# Varying a minibinder against phosphoribosylglycinamide formyltransferase 1

The target is phosphoribosylglycinamide formyltransferase 1: MAAEVVAAREFNSRADYGAALAARLDGADLVALAGFMQVLDAVFIRRFAGRVLNIHPSLLPAYKGLDTHRRAIEAGETRHGCSVHFVTEELDAGPLIMQAEVAVAPDDTPAALAARVLREEHRIYPRAVALVCDGRIEMRDGRCLLDGRVLQQPLTPDAPL

The starting binder: SKIEKTENLFSEARRSAVEEDGVGKIKDDGDDDYWEVVFAVFVIKIDEDGDPSIKPIVFLPKEKKPR

The predicted pose of the binder on its target:
């Protein structure tokens, strides 16, 4: 399975680039994001409401936005992690599905911490995607449901299912 | 299981996208005309039997123009 590559430099405007993205999403049942995406506007988010997932490199709601590893280290955190969530119009604020925690070592660099977090992302993101594809997790009325019941807290890597 | 199969499909798709372009790099802080972040989109379609397919797409940013 080879990834398709789409380069922004091949488009004359943000609107053309956004249209190219939208065309590739046609017919999708679920969209999973990795990385920050300001190209998805409110129209797209509403059209795909409840069908867009993202992974964010922090224990949301802590450290919304960018550069989370450096920010966590500079703040003296001893715990950090990653979060899989449904995407809504508010950045990094949609219903949480799953989180994984990592320890922050006293001598961590942002790169070392990022690598540790990334290993946990590789563990939890596939599981969250699979649960949504299987219909066990869904978003309803701005809340995450697991098997039809409101999820009271994000799932962890070791959660029994 | 079906869940494990889907997990493996997504893991393979994400690994392919990460290996190509270093997904997860920093973002551009608000220049609407420049997309400075490498990102991946995983387009997932579920067929009539309930079996998912996953197409990874890597979006490369414009290079930020010097001032």
């Amino acid at each position: 399975m080879a990834a398709e590559v789409v380069a922004a430099r091949e488009f004359n405007s943000r609107a053309d680039y956004g249209a190219a993205l939208a065309a590739r999403l046609d017919g999708a049942d679920l969209v999973a994001l990795a990385g920050f995406m300001q190209v998805l506007d409110a129209v797209f988010i509403r059209r795909f409401a409840g069908r867009v997932l993202n992974i964010h490199p922090s224990l949301l709601p802590a450290y919304k936005g960018l550069d989370t590893h450096r920010r966590a280290i500079e703040a003296g955190e001893t715990r950090h992690g990653c979060s899989v969530h449904f995407v809504t119009e508010e950045l990094d604020a949609g219903p949480l599905i799953m989180q994984a925690e990592v320890a922050v070592a006293p001598d961590d660099t942002p790169a070392a911490l990022a690598a540790r977090v990334l290993r946990e992302e590789h563990r939890i993101y596939p599981r969250a995607v699979a649960l949504v594809c299987d219909g066990r997790i869904e978003m309803r009325d701005g809340r995450c449901l697991l098997d039809g019941r409101v999820l009271q807290q994000p799932l962890t890597p070791d959660a029994p299912l | 299981s079906k869940i494990e199969k889907t997990e493996n499909l997504f893991s393979e798709a994400r690994r392919s996208a990460v290996e190509e372009d270093g997904v997860g790099k920093i973002k551009d802080d608000g220049d609407d005309d420049y997309w400075e972040v490498v990102f991946a989109v995983f387009v997932i379609k579920i067929d009539e039997d309930g079996d998912p397919s996953i197409k990874p797409i890597v979006f490369l940013p414009k290079e930020k123009k010097p001032r």

All structures and binding effects described here were predicted, and none were measured.

## 1. K2R + F59Y

K2R + F59Y left computed binding about level with the starting binder, which remained the working design. Either basic side chain at position 2 of the binder's helix only grazed target D134. On the binder's third strand, tyrosine kept the contacts F59 had made with target V6, Y17 and L21 and added F36, while binder W35 lost some packing. This mostly hydrophobic patch seemed able to accommodate a hydroxyl.

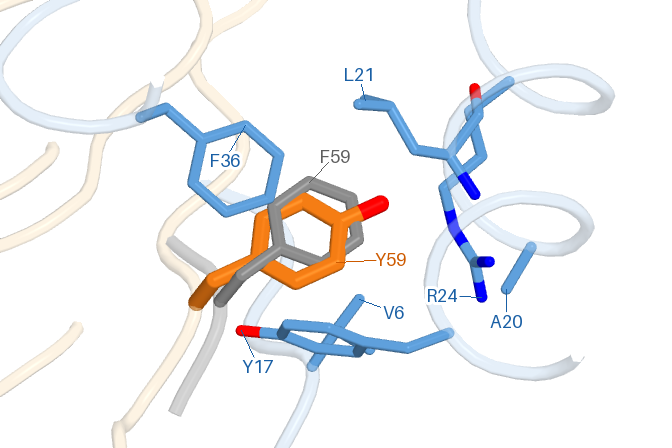
F59Y in close-up, with the old side chain gray, the new one orange and target residues, including V6, Y17, L21 and F36, blue. These views use one predicted model apiece and draw its polar contacts as dashes; a bond that most other predictions lack is treated as absent in the text.

## 2. I3M + L9V + F59Y

The variant I3M + L9V + F59Y underperformed in silico and was dropped. Methionine at helix position 3 kept target A130 but traded D134 for R127 and L131, and binder E7 lost its salt bridge to target R127. V9 gave up a faint contact with target M1, and Y59 missed target V6. Since F59Y had been tolerated before, the helix changes are the likelier cause.

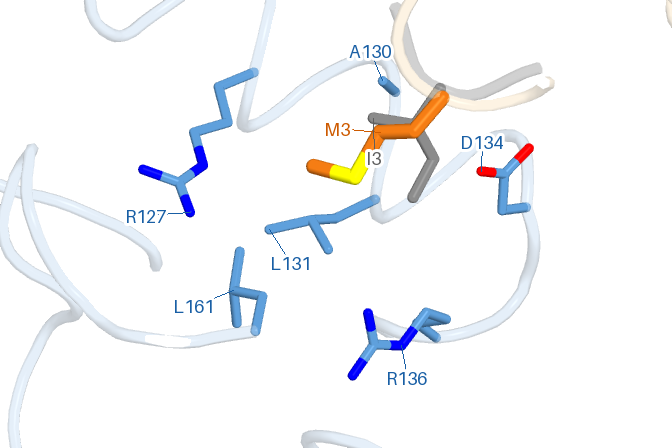
I3M beside target R127, A130, L131 and D134.

## 3. K2Y + K45N

Computed binding went down with K2Y + K45N, and neither change was kept. Tyrosine, like lysine, hardly reached target D134. On the binder's second strand, K45 had rested against G27 in a target loop, whereas asparagine hydrogen-bonded to that residue's backbone. These small differences do not explain the drop.

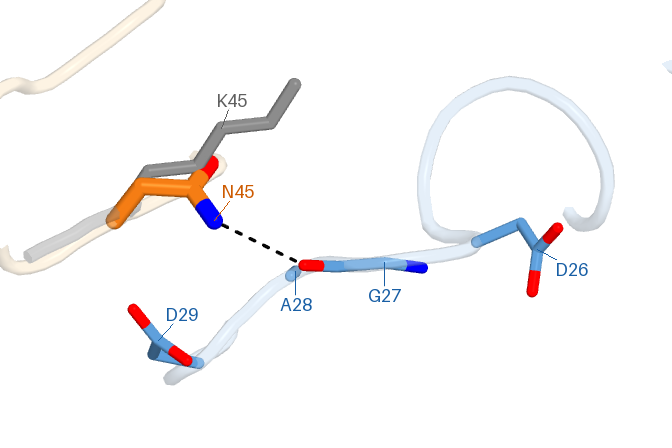
K45N next to target D26, G27, A28 and D29.

## 4. F10W + V23S

F10W + V23S performed much like the working design in silico and was not adopted. Tryptophan on the binder's helix met the same target residues as phenylalanine, namely A32, Y125, P126 and V129, suggesting room for a larger aromatic ring. Loop position 23 had no lasting target contact as valine or serine. Elsewhere, binder P52 gained packing on target C133, and binder R14 lost its salt bridge to target E121.

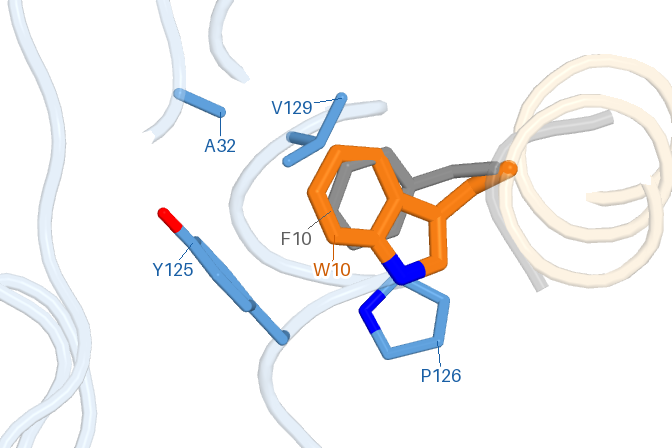
F10W among target A32, Y125, P126 and V129.

## 5. R14F + L60K

R14F + L60K outperformed the starting binder in silico and became the working design. On the binder's helix, R14 had formed a salt bridge with target E121 and leaned on H122. Phenylalanine gave up the charge pairing but packed against target E121, H122 and Y125. In the third strand, K60 lost leucine's contact with target A7 while keeping V5 and the backbone hydrogen bonds to V6 and A8.

Binder S11, R15 and V41 also gained contacts. Burying a ring beside the target's histidine and tyrosine may be worth more than a salt bridge, though the two changes were not tested separately.

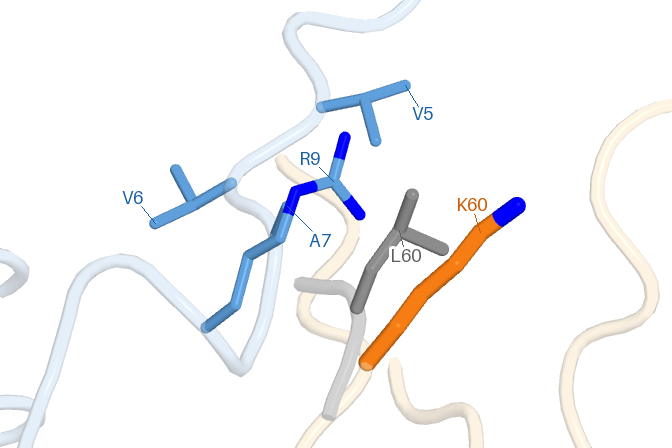
L60K alongside target V5, V6, A7 and R9.

## 6. T6S + L9H + I54E

With T6S + L9H + I54E, computed binding fell, so the working design stood. T6 on the binder's helix had touched target A130 and C133, but serine, a methyl group smaller, reached only A130. Helix position 9 stayed clear of the target, and strand position 54 still just brushed target M1. Thinner packing is a plausible cause, especially as binder K60 also lost target V5.

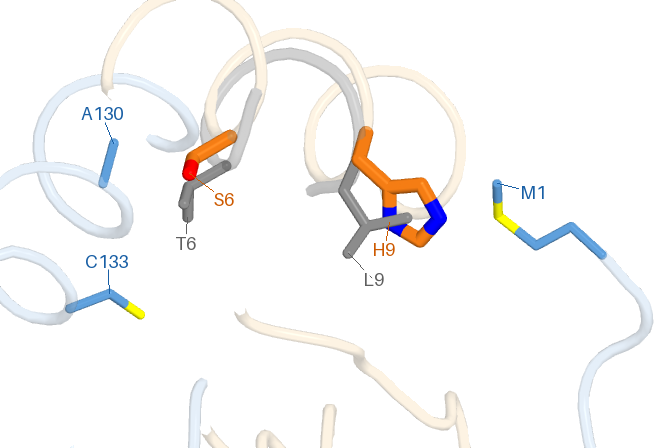
T6S and L9H with target M1, A130 and C133.

## 7. A13L + V38T + P61V

A13L + V38T + P61V raised computed binding, and all three changes joined R14F + L60K in the working design. Alanine at helix position 13 had made no stable target contact, whereas the longer leucine reached target M1. T38 only skimmed target G35, as valine had, and V61 kept proline's contact with target Y17. Binder I44 also picked up target C133, and binder E63 hydrogen-bonded to target Q38.

Leucine added hydrophobic contact, and valine generally suits a strand better than proline. Either could have helped, but no single change can be credited.

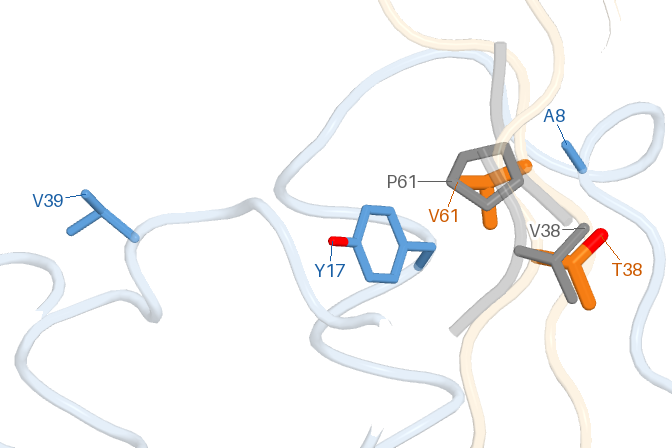
P61V and V38T near target A8, Y17 and V39.

## 8. G24V + F39Y + V58Y

The combination G24V + F39Y + V58Y underperformed in silico and was set aside. V24 in the first strand only grazed target A34 and G35. In the second, Y39 gained target V39 and a hydrogen bond to Q38, but lost phenylalanine's contact with Y17. Y58 kept its backbone bonds and added packing on target A3 and V5.

Meanwhile, binder F14, V43 and I44 lost target A34, A28 and C133, respectively. The extra bulk may have disturbed the fit of the binder's sheet.

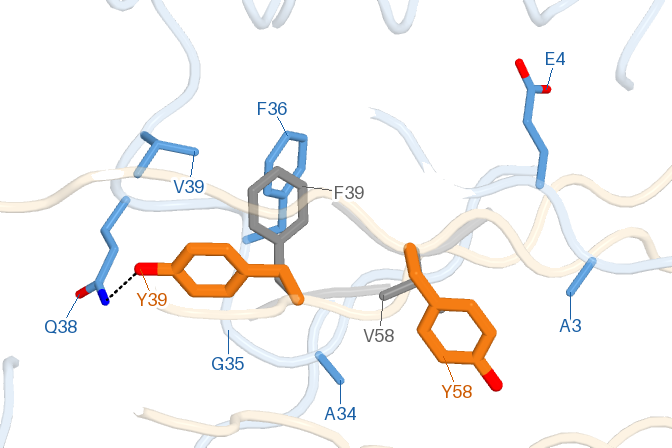
F39Y and V58Y with target A3, E4, G35, F36, Q38 and V39.

## 9. F10Q + I26M

Computed binding dropped sharply with F10Q + I26M, which was discarded. Glutamine kept target P126 and V129 but lost A32 and Y125, and the neighboring helix residues T6 and F14 also shed contacts. In the first strand, M26 exchanged isoleucine's contact with target M37 for F36 and L66. A polar amide is probably a poor substitute for a ring in the hydrophobic pocket around position 10, although I26M may share the responsibility.

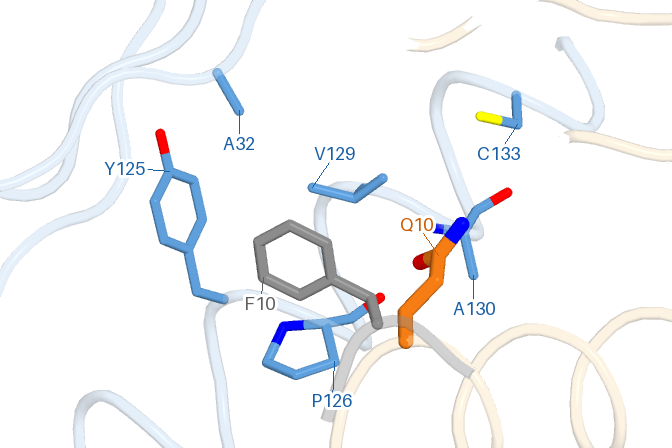
F10Q facing target A32, Y125, P126 and V129.

## 10. F10L + F59L

F10L + F59L lowered computed binding and was not carried forward. Leucine at position 10 was hydrophobic, yet it lost target A32 and Y125 just as glutamine had. Phenylalanine and tryptophan had reached both, so the pocket appears to need a large ring. L59 kept target L21 but swapped V6 for Y17, and its share of the decline is unknown.

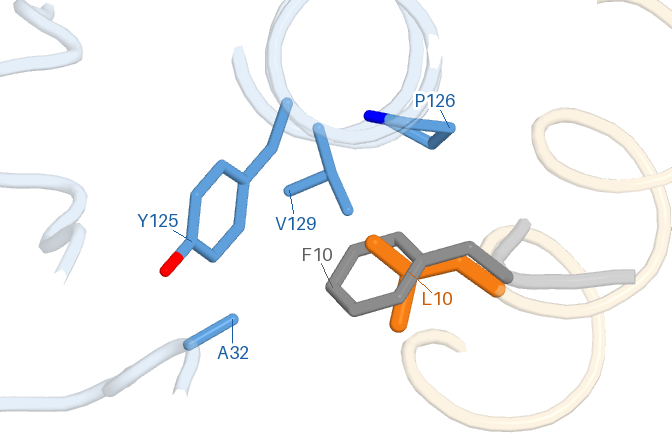
F10L with target A32, Y125, P126 and V129.

## 11. E7D + V43A

E7D + V43A made little difference to computed binding, and the working design stayed as it was. The shorter aspartate on the helix kept the salt bridge to target R127 and the contact with P126, though it no longer packed against R127. In the second strand, alanine only brushed target L25 and A28, where valine had sat snugly. Both positions seemed to tolerate trimming.

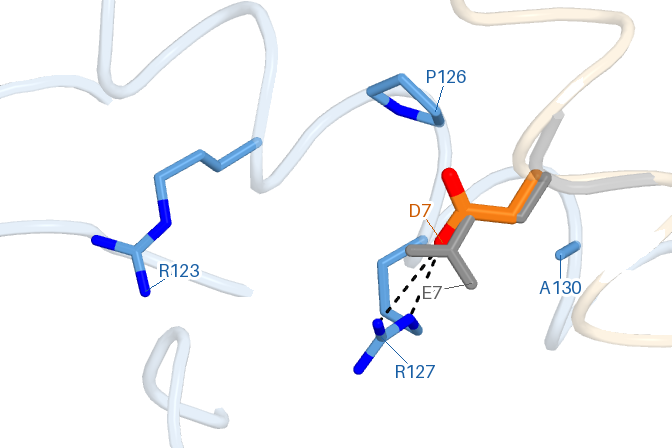
E7D near target R123, P126, R127 and A130.

## 12. F39H + A40F + K60I

F39H + A40F + K60I underperformed by a wide margin in silico and was dropped. Histidine still touched target F36 and hydrogen-bonded to its backbone, but lost Y17 and G35. F40 kept the backbone bond to target A34 and reached M1, while I60 kept its backbone bonds and lost target V5.

Binder F14 also lost target A34, and binder I44 lost C133. A more polar ring at 39 or crowding at 40 could account for the result, and the intact backbone pairing did not prevent it.

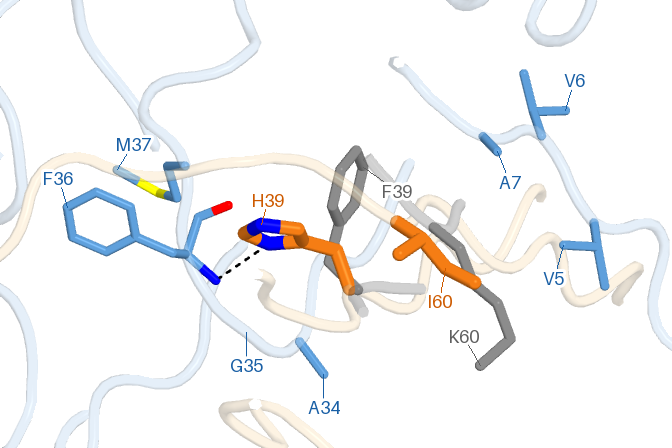
F39H and K60I with target V5, V6, A7, G35 and F36.

## 13. L13R + D21N + F42N

Computed binding declined with L13R + D21N + F42N, so none was retained. Arginine loosened the contact leucine had made with target M1, and helix position 21 remained marginal, near target A3. In the second strand, N42 still touched target A32 and added a hydrogen bond to its backbone. Replacing two hydrophobic side chains with polar ones probably cost more than that bond supplied.

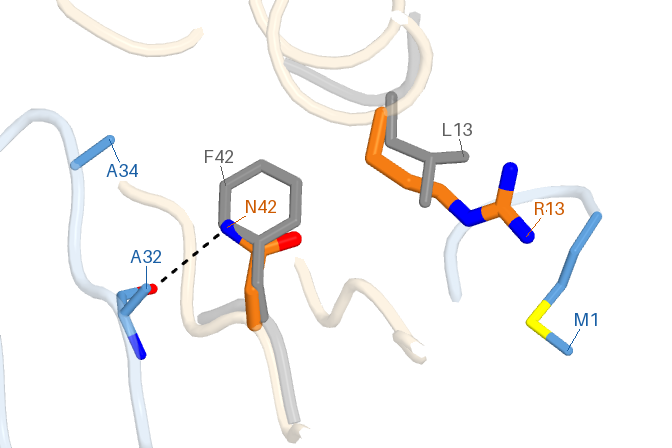
F42N and L13R beside target M1, A32 and A34.

## 14. R15Q + K45T

R15Q + K45T held computed binding roughly steady and did not replace the working design. Glutamine on the helix touched target H122 more lightly than arginine had. T45 lost lysine's hydrogen bond to the backbone of target D26 and merely skimmed G27, A28 and D29. Neither positive charge appeared essential.

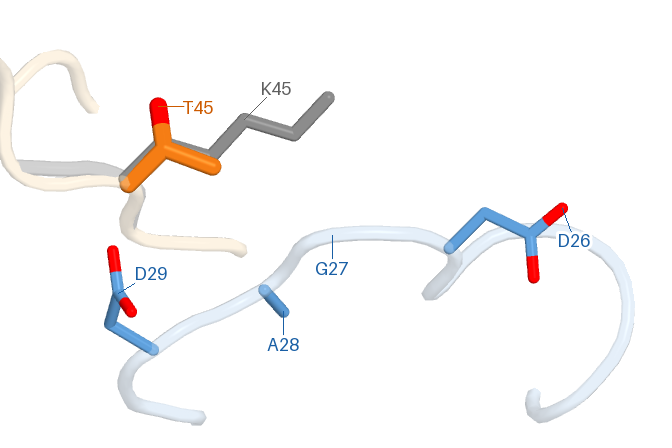
K45T by the target loop containing D26, G27 and A28, with D29.

## 15. E7I + R15Q + K45T

E7I + R15Q + K45T also matched the working design in silico, and was left aside. Q15 rested on target H122 and T45 again made only faint contacts, so E7I was the sole sequence difference from the previous variant. Isoleucine lost the salt bridge to target R127 but packed against P126, R127 and A130. Hydrophobic contact may have compensated, or the bridge may have contributed little.

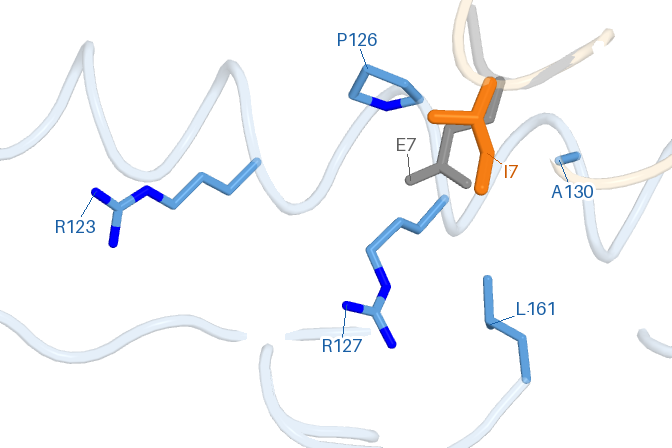
E7I among target R123, P126, R127 and A130.

## 16. F14R + K60L

Restoring two starting residues with F14R + K60L sent computed binding down, so F14 and K60 stayed. Arginine regained its salt bridge to target E121 and touched Y125, but lacked the ring's contacts with A34 and H122. L60 kept the backbone bonds and lost target V5. This supported the value of the F14 and K60 pair, again without separating their effects.

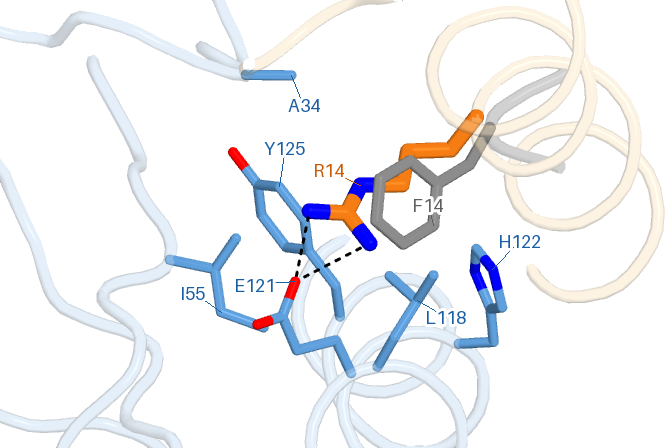
F14R with target A34, E121, H122 and Y125.

## 17. S11E + I26F + I44N

A steep fall in computed binding followed S11E + I26F + I44N, and the variant was rejected. E11 touched target P126 as serine had, but F26 lost target M37 without finding another partner. In the second strand, N44 kept target C133 and the backbone bond to D29, yet lost both packing and backbone pairing with L30. Binder V41 and I46 lost contacts too. A polar residue in this hydrophobic spot may have frayed the strand pairing, though I26F could also have contributed.

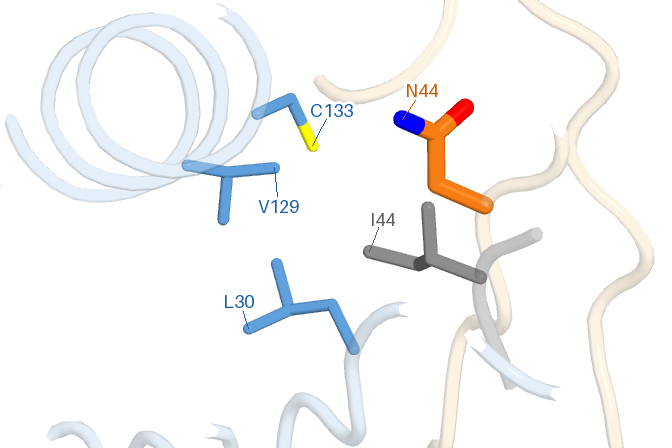
I44N against target L30, V129 and C133.

## What the predictions favor

The best design came from variant 7 and carried A13L + R14F + V38T + L60K + P61V. It far outperformed the starting binder in silico, with a confidently predicted interface.

Its sequence: SKIEKTENLFSELFRSAVEEDGVGKIKDDGDDDYWEVTFAVFVIKIDEDGDPSIKPIVFKVKEKKPR

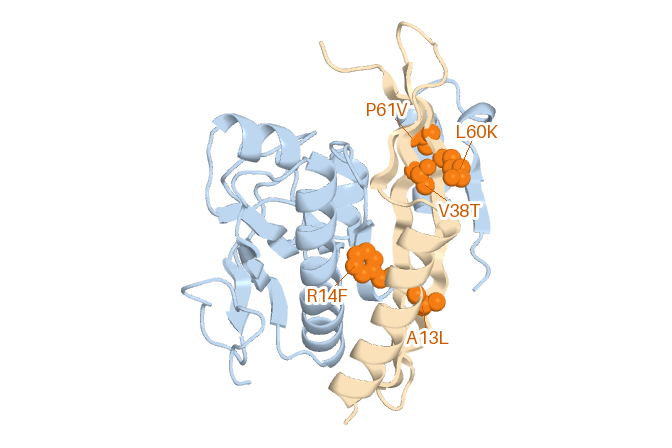
The whole final complex, with the target pale blue, the binder pale orange and side chains that differ from the start as orange spheres.

The predictions favor a binder that pairs with two target strands. Binder positions 40, 42 and 44 made backbone hydrogen bonds along target D29 to A34, and positions 58 and 60 did so along target E4 to A8. Around this pairing, the models preferred hydrophobic side chains: binder F39 against target Y17 and F36, F42 against A32, I44 against L30 and C133, and I26 against M37. Position 59 accepted phenylalanine or tyrosine near target V6 and L21.

On the binder's helix, the predictions favor a large aromatic at position 10, reaching target A32 and Y125. They also favor F14 against target H122 and Y125, tested together with K60, and L13 against target M1, introduced with T38 and V61. Binder positions 7, 15, 43 and 45 were more forgiving, and salt bridges to target E121 and R127 looked dispensable.

Most variants combined several unseparated changes, so the cautions are inferences. The predictions argue against losing the ring at binder position 10, placing polar side chains at 39, 42 or 44, and adding bulk at 24 or 40. New hydrogen bonds repeatedly came with lower computed binding when existing packing was given up.